Researcher: The target is a siderophore-interacting protein from Bartonella, possibly a single domain of it: MSKDPFAILDQEDHMRGMEKVEMRIVDKWQPFANLVRVKGRINPTDSKMWQKPNVAVRIDVETIEGKRPTSRVYTVRKYDPSTQTVEIDFVIHKDGLAMRWLNDAKIGSTTFMVGPRPHFIPDENCPFPTLFFADETAIPAIYSILQQWPKGEKAKLYIECGNGAAVDELPKIEGVEHFVYIRKQNEEAGKTGYLVKSAESYLEADKYQIWVACEREETRKIRKHFMNVCALPKDKINAIGYWRYGTSSTQIDAARLEYYTKIVSQGNGLEEFDEFDLPI

The starting minibinder is: MTREEKIEKLIDYLLNGGPQAELYTDDDGKVVITMDGFDVLSVTKKEFYEILKVAVKTIEEEQ

The two are predicted to dock like this:
């Protein structure tokens, strides 16, 4: 085999419209409990790509000389082209590389990030209303989507969060209904079952399109329900796990490296597997 | 891109996807890597094994 096995990585479509930019923090505050909002100035090459709804960035949260930066994915809640600023929300959690970076960051601090990455939005050509199933980690994405919501489009938002102030910031739009569960003090994110139960209440959904962004295992359960019980085609379902209960992104990456190392150590054993699936 | 840049991109796809990454085998027997909800790489099983060997070796040498 003389062809370069890495040639697929030369294809532009997997890096379409993305650039490496430096973000300088110009403001950092808590709009409400458990959330830090950062406004950062960037100098993008293509402002139009940053103005699309629901775009994401990979922010460098740890750089060690001589090693690859560690990055984490965040939603651009808002981009203002007149000031070239992004707003990015950080849900506060116990500990992690992103939280340490955030704690150290102050006005004037800089970091590199790669973006903008278009995430899924509801298909604007679909005639059906959208069912959203989301927790607070996806509220910035929903905010961005609703800021550019097509006139006359309908939706039902099933949202679970720990603080209702996050939902109060969402644009109020005729035809977009909110179904909100605010967790009690003793309830853990990813464990209430509210989003899954809400999805499972639909026994037929042939006149909807589906948008899901929450905990990875709950996301998979909701996707399975609409595919298998409601028999929806794959192109009507956009379902992305934004986080995983009990496992940090660092732990996920380590488990995946261990999995890949095991595959490599087995030689040509790949042909013995009918399917691959990430263990975590 | 240079070979080194391709290797860094591959490592990014394999190990920076976090909870939003998937890996699956499609109906044609291709191994597909999904990142942020999009298929970013689709290769034969043999191609996947070869790029994994390079990626794992590169990471081990950095450790």
């Amino acid at each position: 085999m003389s062809k370069d096995p890495f040639a697929i990585l030369d294809q532009e479509d997997h890096m379409r419209g993305m650039e490496k930019v430096e973000m300088r923090i110009v403001d950092k505050w808590q709009p409400f409990a458990n959330l830090v909002r950062v406004k950062g100035r960037i100098n993008p090459t293509d402002s139009k790509m940053w103005q699309k709804p629901n775009v994401a960035v990979r922010i460098d949260v740890e750089t060690i000389e001589g090693k690859r930066p560690t990055s984490r994915v965040y939603t651009v809640r808002k981009y203002d082209p007149s000031t070239q600023t992004v707003e990015i929300d950080f849900v506060i959690h116990k500990d992690g590389l992103a939280m340490r970076w955030l704690n150290d960051a102050k006005i004037g601090s800089t970091t590199f990030m790669v973006g903008p990455r278009p995430h899924f939005i509801p298909d604007e050509n679909c005639p059906f209303p959208t069912l959203f199933f989301a927790d607070e980690t996806a509220i910035p994405a929903i905010y961005s989507i609703l800021q550019q919501w097509p006139k006359g489009e309908k939706a039902k938002l099933y949202i679970e969060c720990g603080n209702g102030a996050a939902v109060d910031e969402l644009p109020k739009i005729e035809g977009v209904e909110h179904f909100v569960y605010i967790r009690k003090q003793n309830e853990e994110a990813g464990k209430t079952g509210y989003l899954v139960k809400s999805a499972e209440s639909y026994l037929e959904a042939d006149k909807y399109q589906i948008w899901v962004a929450c905990e990875r295992e709950e996301t998979r359960k909701i996707r399975k329900h609409f595919m298998n019980v409601c028999a929806l085609p794959k192109d009507k379902i956009n379902a992305i796990g934004y986080w995983r209960y009990g496992t940090s992104s660092t732990q996920i990456d380590a488990a995946r490296l261990e999995y890949y190392t095991k595959i490599v150590s087995q030689g040509n054993g790949l042909e013995e597997f009918d399917e691959f699936d990430l263990p975590i | 891109m240079t070979r080194e840049e391709k290797i860094e991109k591959l490592i990014d796809y394999l190990l920076n996807g976090g909870p939003q990454a998937e890996l699956y085998t499609d109906d044609d027997g291709k191994v597909v890597i999904t990142m942020d909800g999009f298929d970013v790489l689709s290769v034969t099983k043999k191609e996947f094994y070869e790029i994994l060997k390079v990626a794992v070796k590169t990471i081990e040498e950095e450790q």

Modeller: All structures and binding outcomes here are computed, not measured.

Researcher: In the binder, do aspartate in place of Leu14, valine in place of Glu22 and histidine in place of Val56 push affinity up or down?

Modeller: Far down, by prediction. Leu14 and Val56 originally rest against the target's helix around Tyr260, while Glu22 pairs with target Arg216 and Arg220. This candidate cannot be placed reliably, so lost packing and charge pairing are only plausible causes.

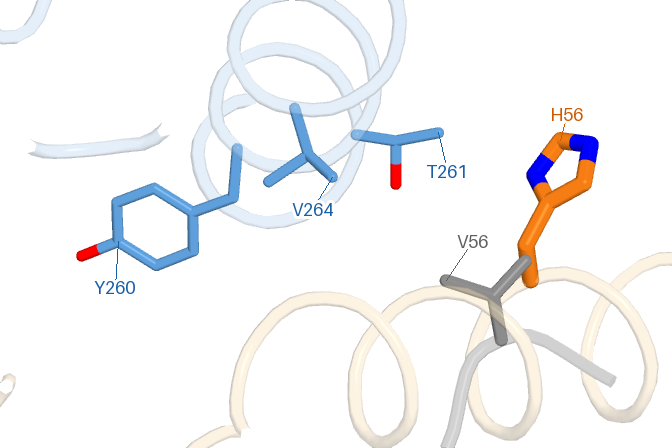
Histidine in place of Val56 beside target Tyr260, Thr261 and Val264, with the old side chain gray, the new orange and target residues blue. Here and below, any dashes link polar atoms that lie close in one sampled model; the discussion ignores those that don't recur across predictions.

Researcher: How would you categorise lysine in place of Arg3, methionine in place of Phe38 and lysine in place of Glu60?

Modeller: Affinity-enhancing in the predictions, so all three carry forward. Lys3 keeps the contact with target Phe6 and adds salt bridges to Asp4 and Asp10. Met38 stays against target Pro118, exchanging His119 and Phe120 for Arg117, while position 60 remains peripheral. The charge pairing may help, but no substitution is isolated.

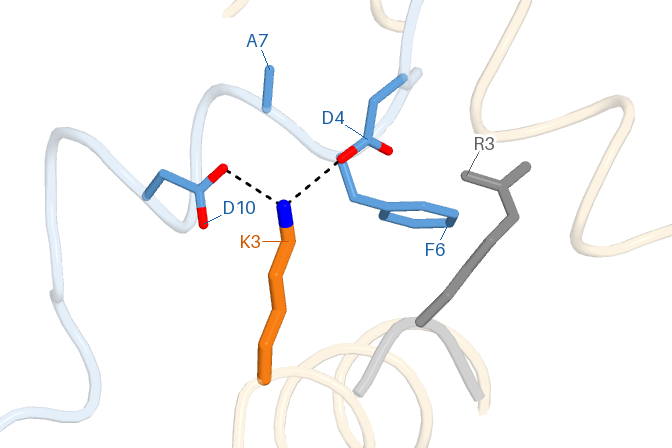
Lysine in place of Arg3 near target Asp4, Phe6 and Asp10, with the old binder overlaid on the new pose.

Researcher: Are glutamate in place of Gly18, glycine in place of Ala21 and lysine in place of Phe48 likely to harm binding?

Modeller: Yes, severe harm is predicted, with no dependable pose. The backbone at Gly18 and Ala21 normally hydrogen-bonds to target Asp253, Arg256 and Arg216, and Phe48 meets target Leu270 and Phe276. The substitutions may disturb that loop and put charge against a hydrophobic patch.

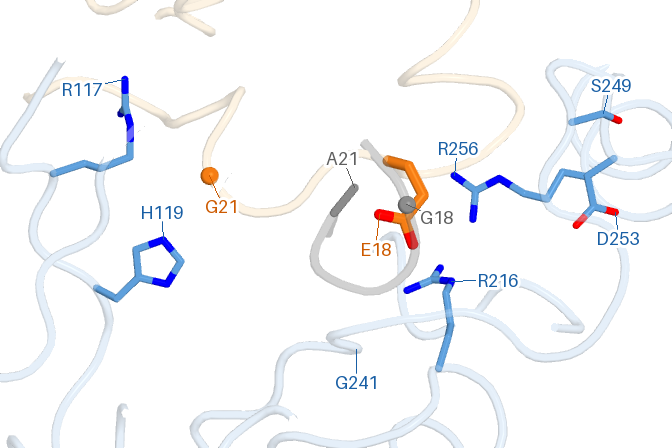
Glutamate in place of Gly18 and glycine in place of Ala21, with target Arg216, Asp253 and Arg256.

Researcher: If the best design so far acquires glutamate in place of Asp12 and aspartate in place of both Pro19 and Gln20, where does binding move?

Modeller: Downward, the predictions suggest. Glu12 loses a hydrogen bond to target Ser71. Asp19 gains one to target Ser249 but gives up proline's packing against Tyr242 and Ile252, and Asp20 only grazes the target. The pose shifts, perhaps because short acids suit this largely hydrophobic surface poorly.

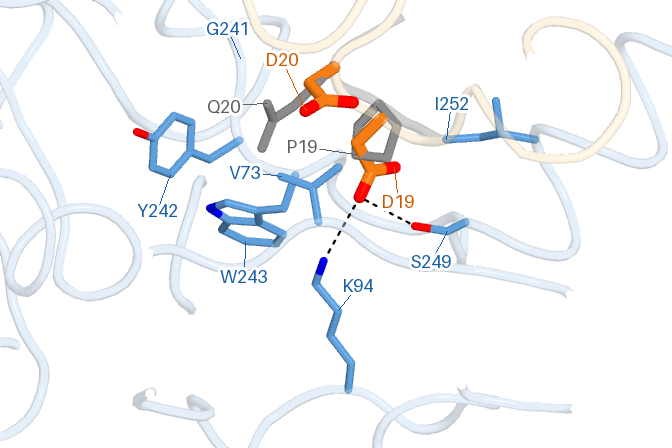
Aspartate in place of Pro19 and Gln20, with target Tyr242, Trp243, Ser249 and Ile252.

Researcher: Do arginine in place of Ala21, lysine in place of Gly37 and methionine in place of Glu62 raise or lower affinity?

Modeller: They lower predicted affinity greatly. Methionine cannot keep Glu62's salt bridge to target Arg68, and Arg21 puts positive charge where the backbone binds target Arg216. Without a trustworthy pose, these explanations remain tentative.

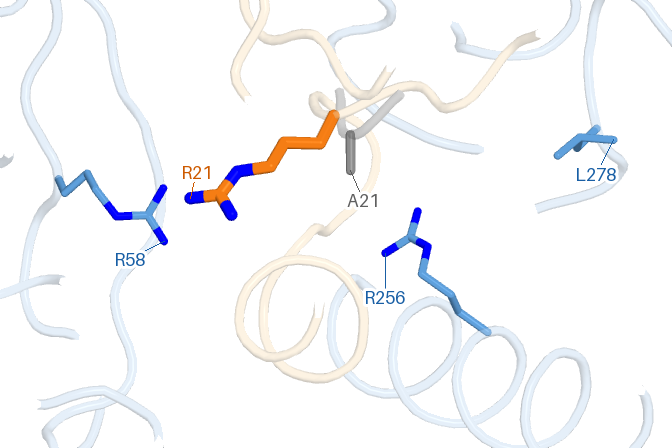
Arginine in place of Ala21, with target Arg58, Arg256 and Leu278.

Researcher: Categorise aspartate in place of Pro19, asparagine in place of Gln20 and arginine in place of Met35.

Modeller: Strongly affinity-reducing, as modelled. In a shifted pose, Asp19 again loses target Ile252, and Asn20 loses target Ile240 and Tyr242. Met35's packing against target Met15 and Arg117 gives way to an arginine close to target Arg58, which probably repels it.

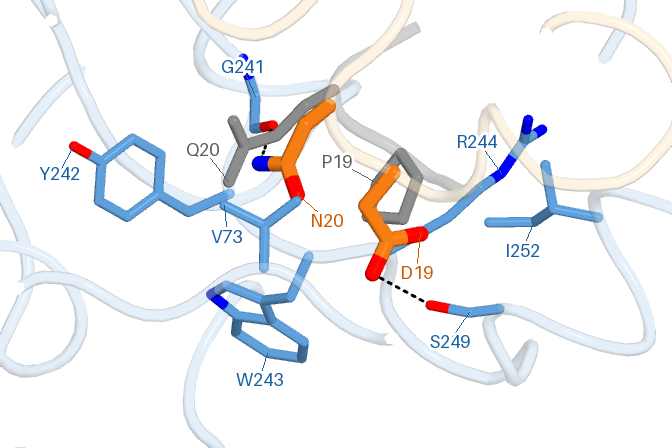
Aspartate in place of Pro19 and asparagine in place of Gln20, with target Val73, Gly241, Tyr242 and Trp243.

Researcher: Is phenylalanine in place of Leu14 likely to be harmful?

Modeller: Yes, predicted binding falls sharply. Leucine only brushes target Tyr260 in the best design so far, whereas phenylalanine presses against it. Meanwhile, binder Lys3 loses its salt bridges to target Asp4 and Asp10. The local contact doesn't explain the drop, though the larger ring may alter how the helix sits.

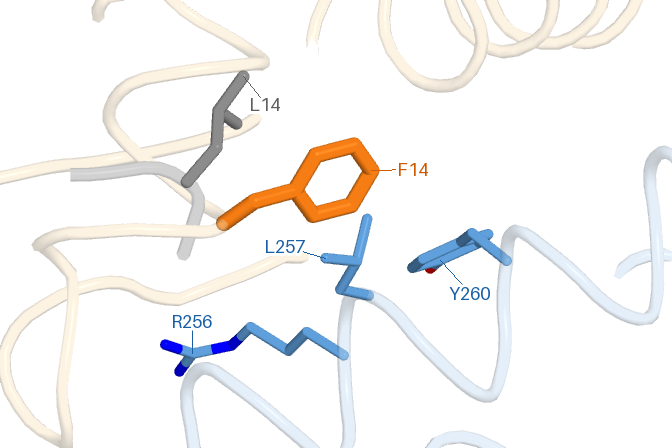
Phenylalanine in place of Leu14, with target Arg256, Leu257 and Tyr260.

Researcher: Suppose the binder acquires arginine in place of Lys9, phenylalanine in place of Leu23 and isoleucine in place of Val40. Which way does binding go?

Modeller: Upward, by prediction, making this the best design so far. On the first strand, Phe23 keeps target Phe276 and Leu278, adds Tyr260 and Asp277, and forms a backbone hydrogen bond with Leu278. Arg9 trades a salt bridge to target Asp60 for contact with Met15, and Ile40 retains a backbone bond to target His14. The ring's broader packing may contribute, but the credit belongs to the set.

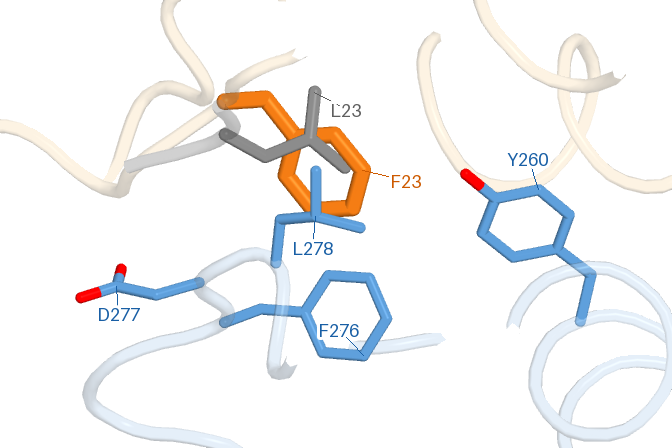
Phenylalanine in place of Leu23, with target Tyr260, Phe276, Asp277 and Leu278.

Researcher: Do histidine in place of Lys3, leucine in place of Ile40 and alanine in place of Leu41 push affinity up or down?

Modeller: Steeply down, as computed. His3 has hydrogen bonds to target Asp4 and Asp10 where lysine has salt bridges. Leu40 touches target His14 without the backbone bond, and Ala41 no longer reaches target Ile8. These losses may add up.

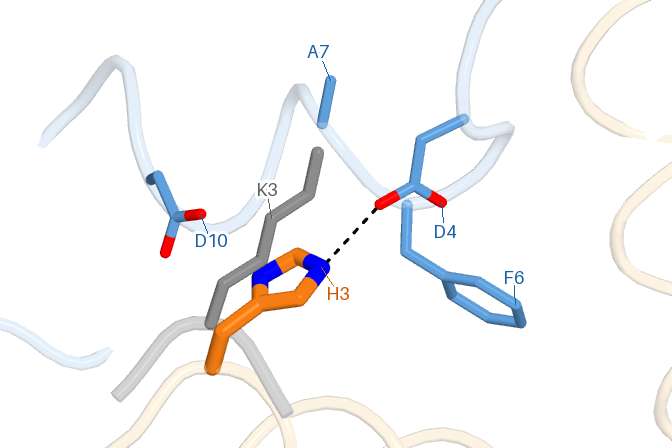
Histidine in place of Lys3, with target Asp4, Phe6 and Asp10.

Researcher: Which category fits alanine in place of Met38?

Modeller: Affinity-enhancing, by prediction, and it carries forward. Methionine lies against target Pro118, while alanine scarcely reaches Arg117. The pose shifts: binder Ile11 gains target Arg68, and binder Tyr13 gains target Arg256 and Tyr260, although binder Lys3 disengages. A smaller side chain on this strand may let the binder settle better elsewhere.

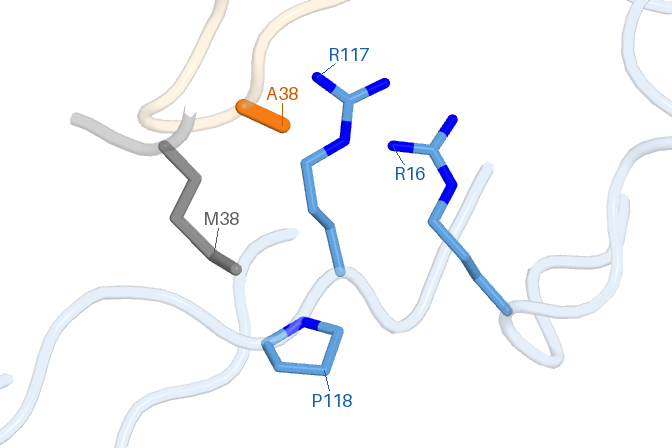
Alanine in place of Met38, with target Arg16, Arg117 and Pro118.

Researcher: Would arginine in place of both Lys3 and Phe23, with valine in place of Ile40, harm binding?

Modeller: No, the expected effect is about neutral, so the best design so far stands. Phe23 now lies against target Phe273 and Glu275. Arg23 keeps the former, hydrogen-bonds to target Tyr260 and pairs with Asp277, apparently an even trade. Positions 3 and 40 make little or no contact either way.

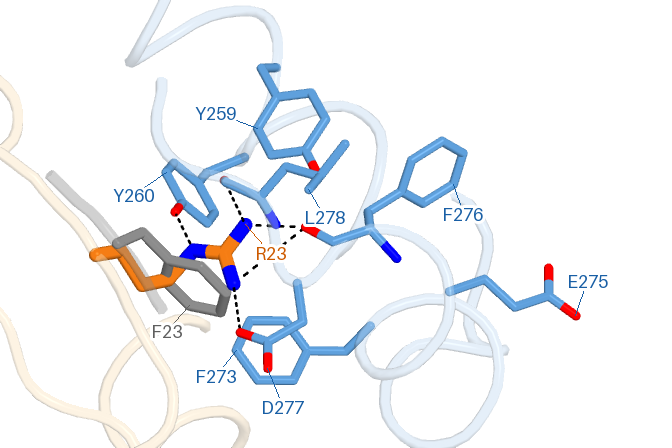
Arginine in place of Phe23, with target Tyr260, Phe273 and Asp277.

Researcher: With aspartate in place of Glu8, lysine in place of Glu22 and histidine in place of Asp36, where would binding move?

Modeller: Far downward in the predictions, with a changed pose. Asp36 bridges target Arg58 and Arg117, whereas His36 merely rests on target Ala56. Position 22 swaps one like-charged neighbour, target Glu275, for another, Arg216, while Asp8 still pairs with target Arg68. Losing the acid between the arginines is a plausible cause.

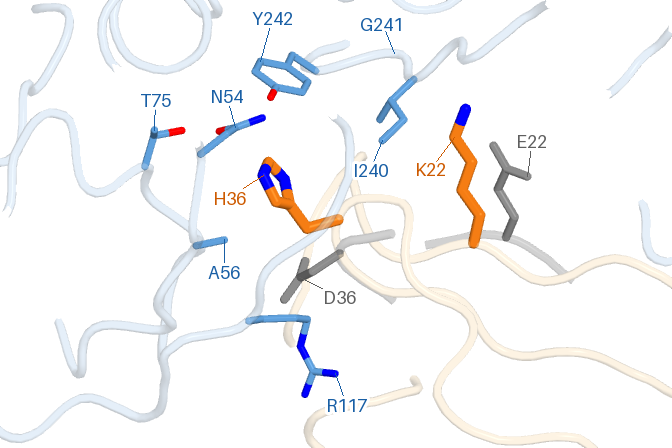
Histidine in place of Asp36 and lysine in place of Glu22, with target Ala56, Arg117 and Tyr242.

Researcher: What is your view of glutamine in place of Leu15, histidine in place of Phe23 and valine in place of Ile40: affinity up or down?

Modeller: Neither, it seems from the predictions, and none is kept. His23 preserves contact with target Phe273 and hydrogen-bonds to Tyr260. Positions 15 and 40 stay marginal, which may explain the tolerance, although binder Asp36 loses its bridge to target Arg117.

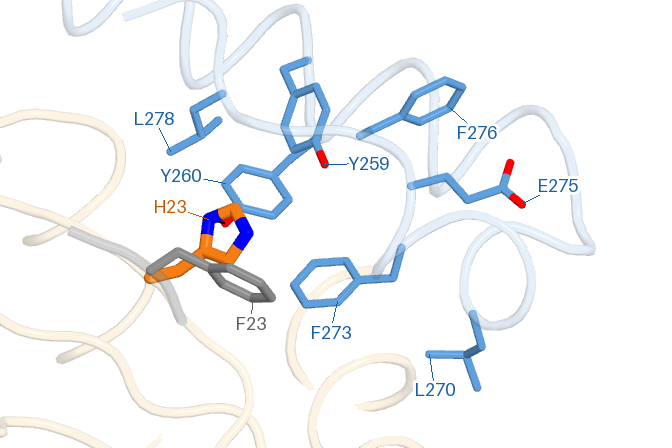
Histidine in place of Phe23, with target Tyr260, Phe273 and Leu278.

Researcher: Categorise alanine in place of Glu4, glutamate in place of Tyr13 and tyrosine in place of Gly18.

Modeller: Predicted to be strongly affinity-reducing. As the binder shifts, position 13 leaves target Arg256 and Tyr260 for His14 and Arg117. Tyr18 reaches target Trp243 and Ile252 but forfeits glycine's backbone bonds to Asp253 and Arg256. Position 4 stays unengaged. The new contacts apparently cannot replace the hold on the target's helix.

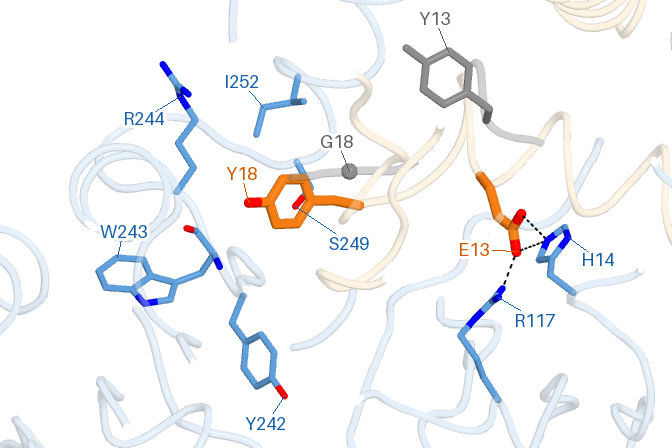
Tyrosine in place of Gly18 and glutamate in place of Tyr13, with target His14, Arg117, Trp243 and Ile252.

Researcher: Are phenylalanine in place of Asn16, lysine in place of Val31 and glutamate in place of Thr58 likely to be harmful?

Modeller: Yes, modelled binding is much weaker. Phe16 meets target Arg68 and Asp253 but cannot make asparagine's hydrogen bond to the backbone of target Ser71. Lys31 gains target Phe273, and Glu58 has no lasting contact. The lost bond and an accompanying shift in pose may outweigh the added packing.

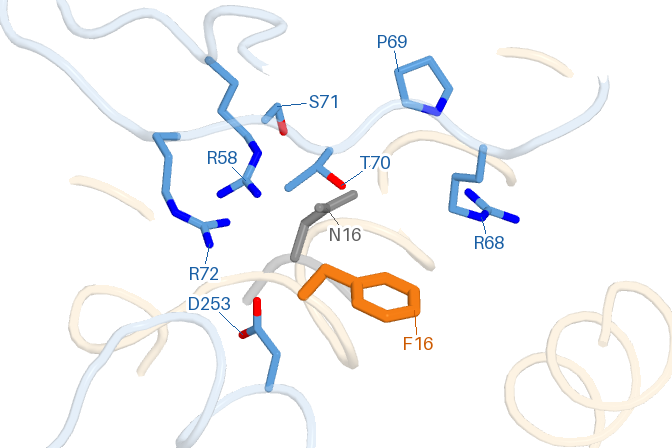
Phenylalanine in place of Asn16, with target Arg58, Arg68, Ser71 and Asp253.

Researcher: Which design ranks best overall?

Modeller: The one carrying Lys3, Arg9, Phe23, Ala38, Ile40 and Lys60, with a confidently modelled interface and predicted binding far better than the start: MTKEEKIERLIDYLLNGGPQAEFYTDDDGKVVITMDGADILSVTKKEFYEILKVAVKTIKEEQ

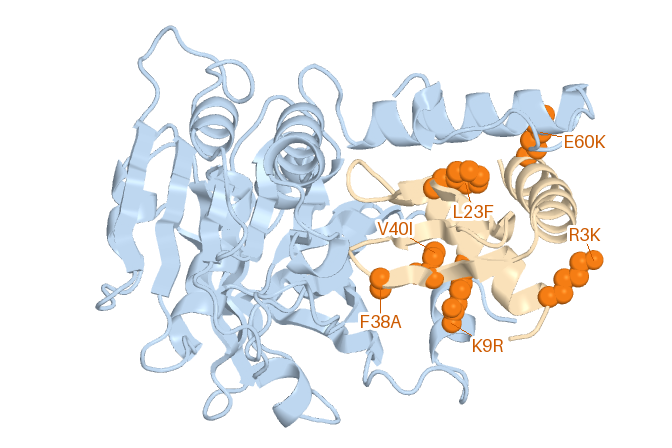
The final complex, with the target pale blue, the binder pale orange and side chains differing from the start as orange spheres.

Researcher: What does this target want from a binder?

Modeller: The predictions favor hydrophobic cover for the target's helix from Leu257 to Val264, supplied by binder Tyr13, Leu14, Phe48, Leu52, Val56 and Ile59. They favor acids facing the target's arginines: Asp36 for Arg58 and Arg117, and Glu8 and Glu62 for Arg68. Binder Asn16, Gly17 and Gly18 provide hydrogen bonds, while Pro19 and Gln20 fit around target Tyr242.

In the binder, alanine is preferred to methionine at 38, and position 23 appears to accept phenylalanine, histidine or arginine. The predictions argue against phenylalanine at 14. Less certainly, since these substitutions come in groups, they also disfavor bulk at 16 or 18, acids at 18 to 20, positive charge near target Arg58 and losing the acid at 36.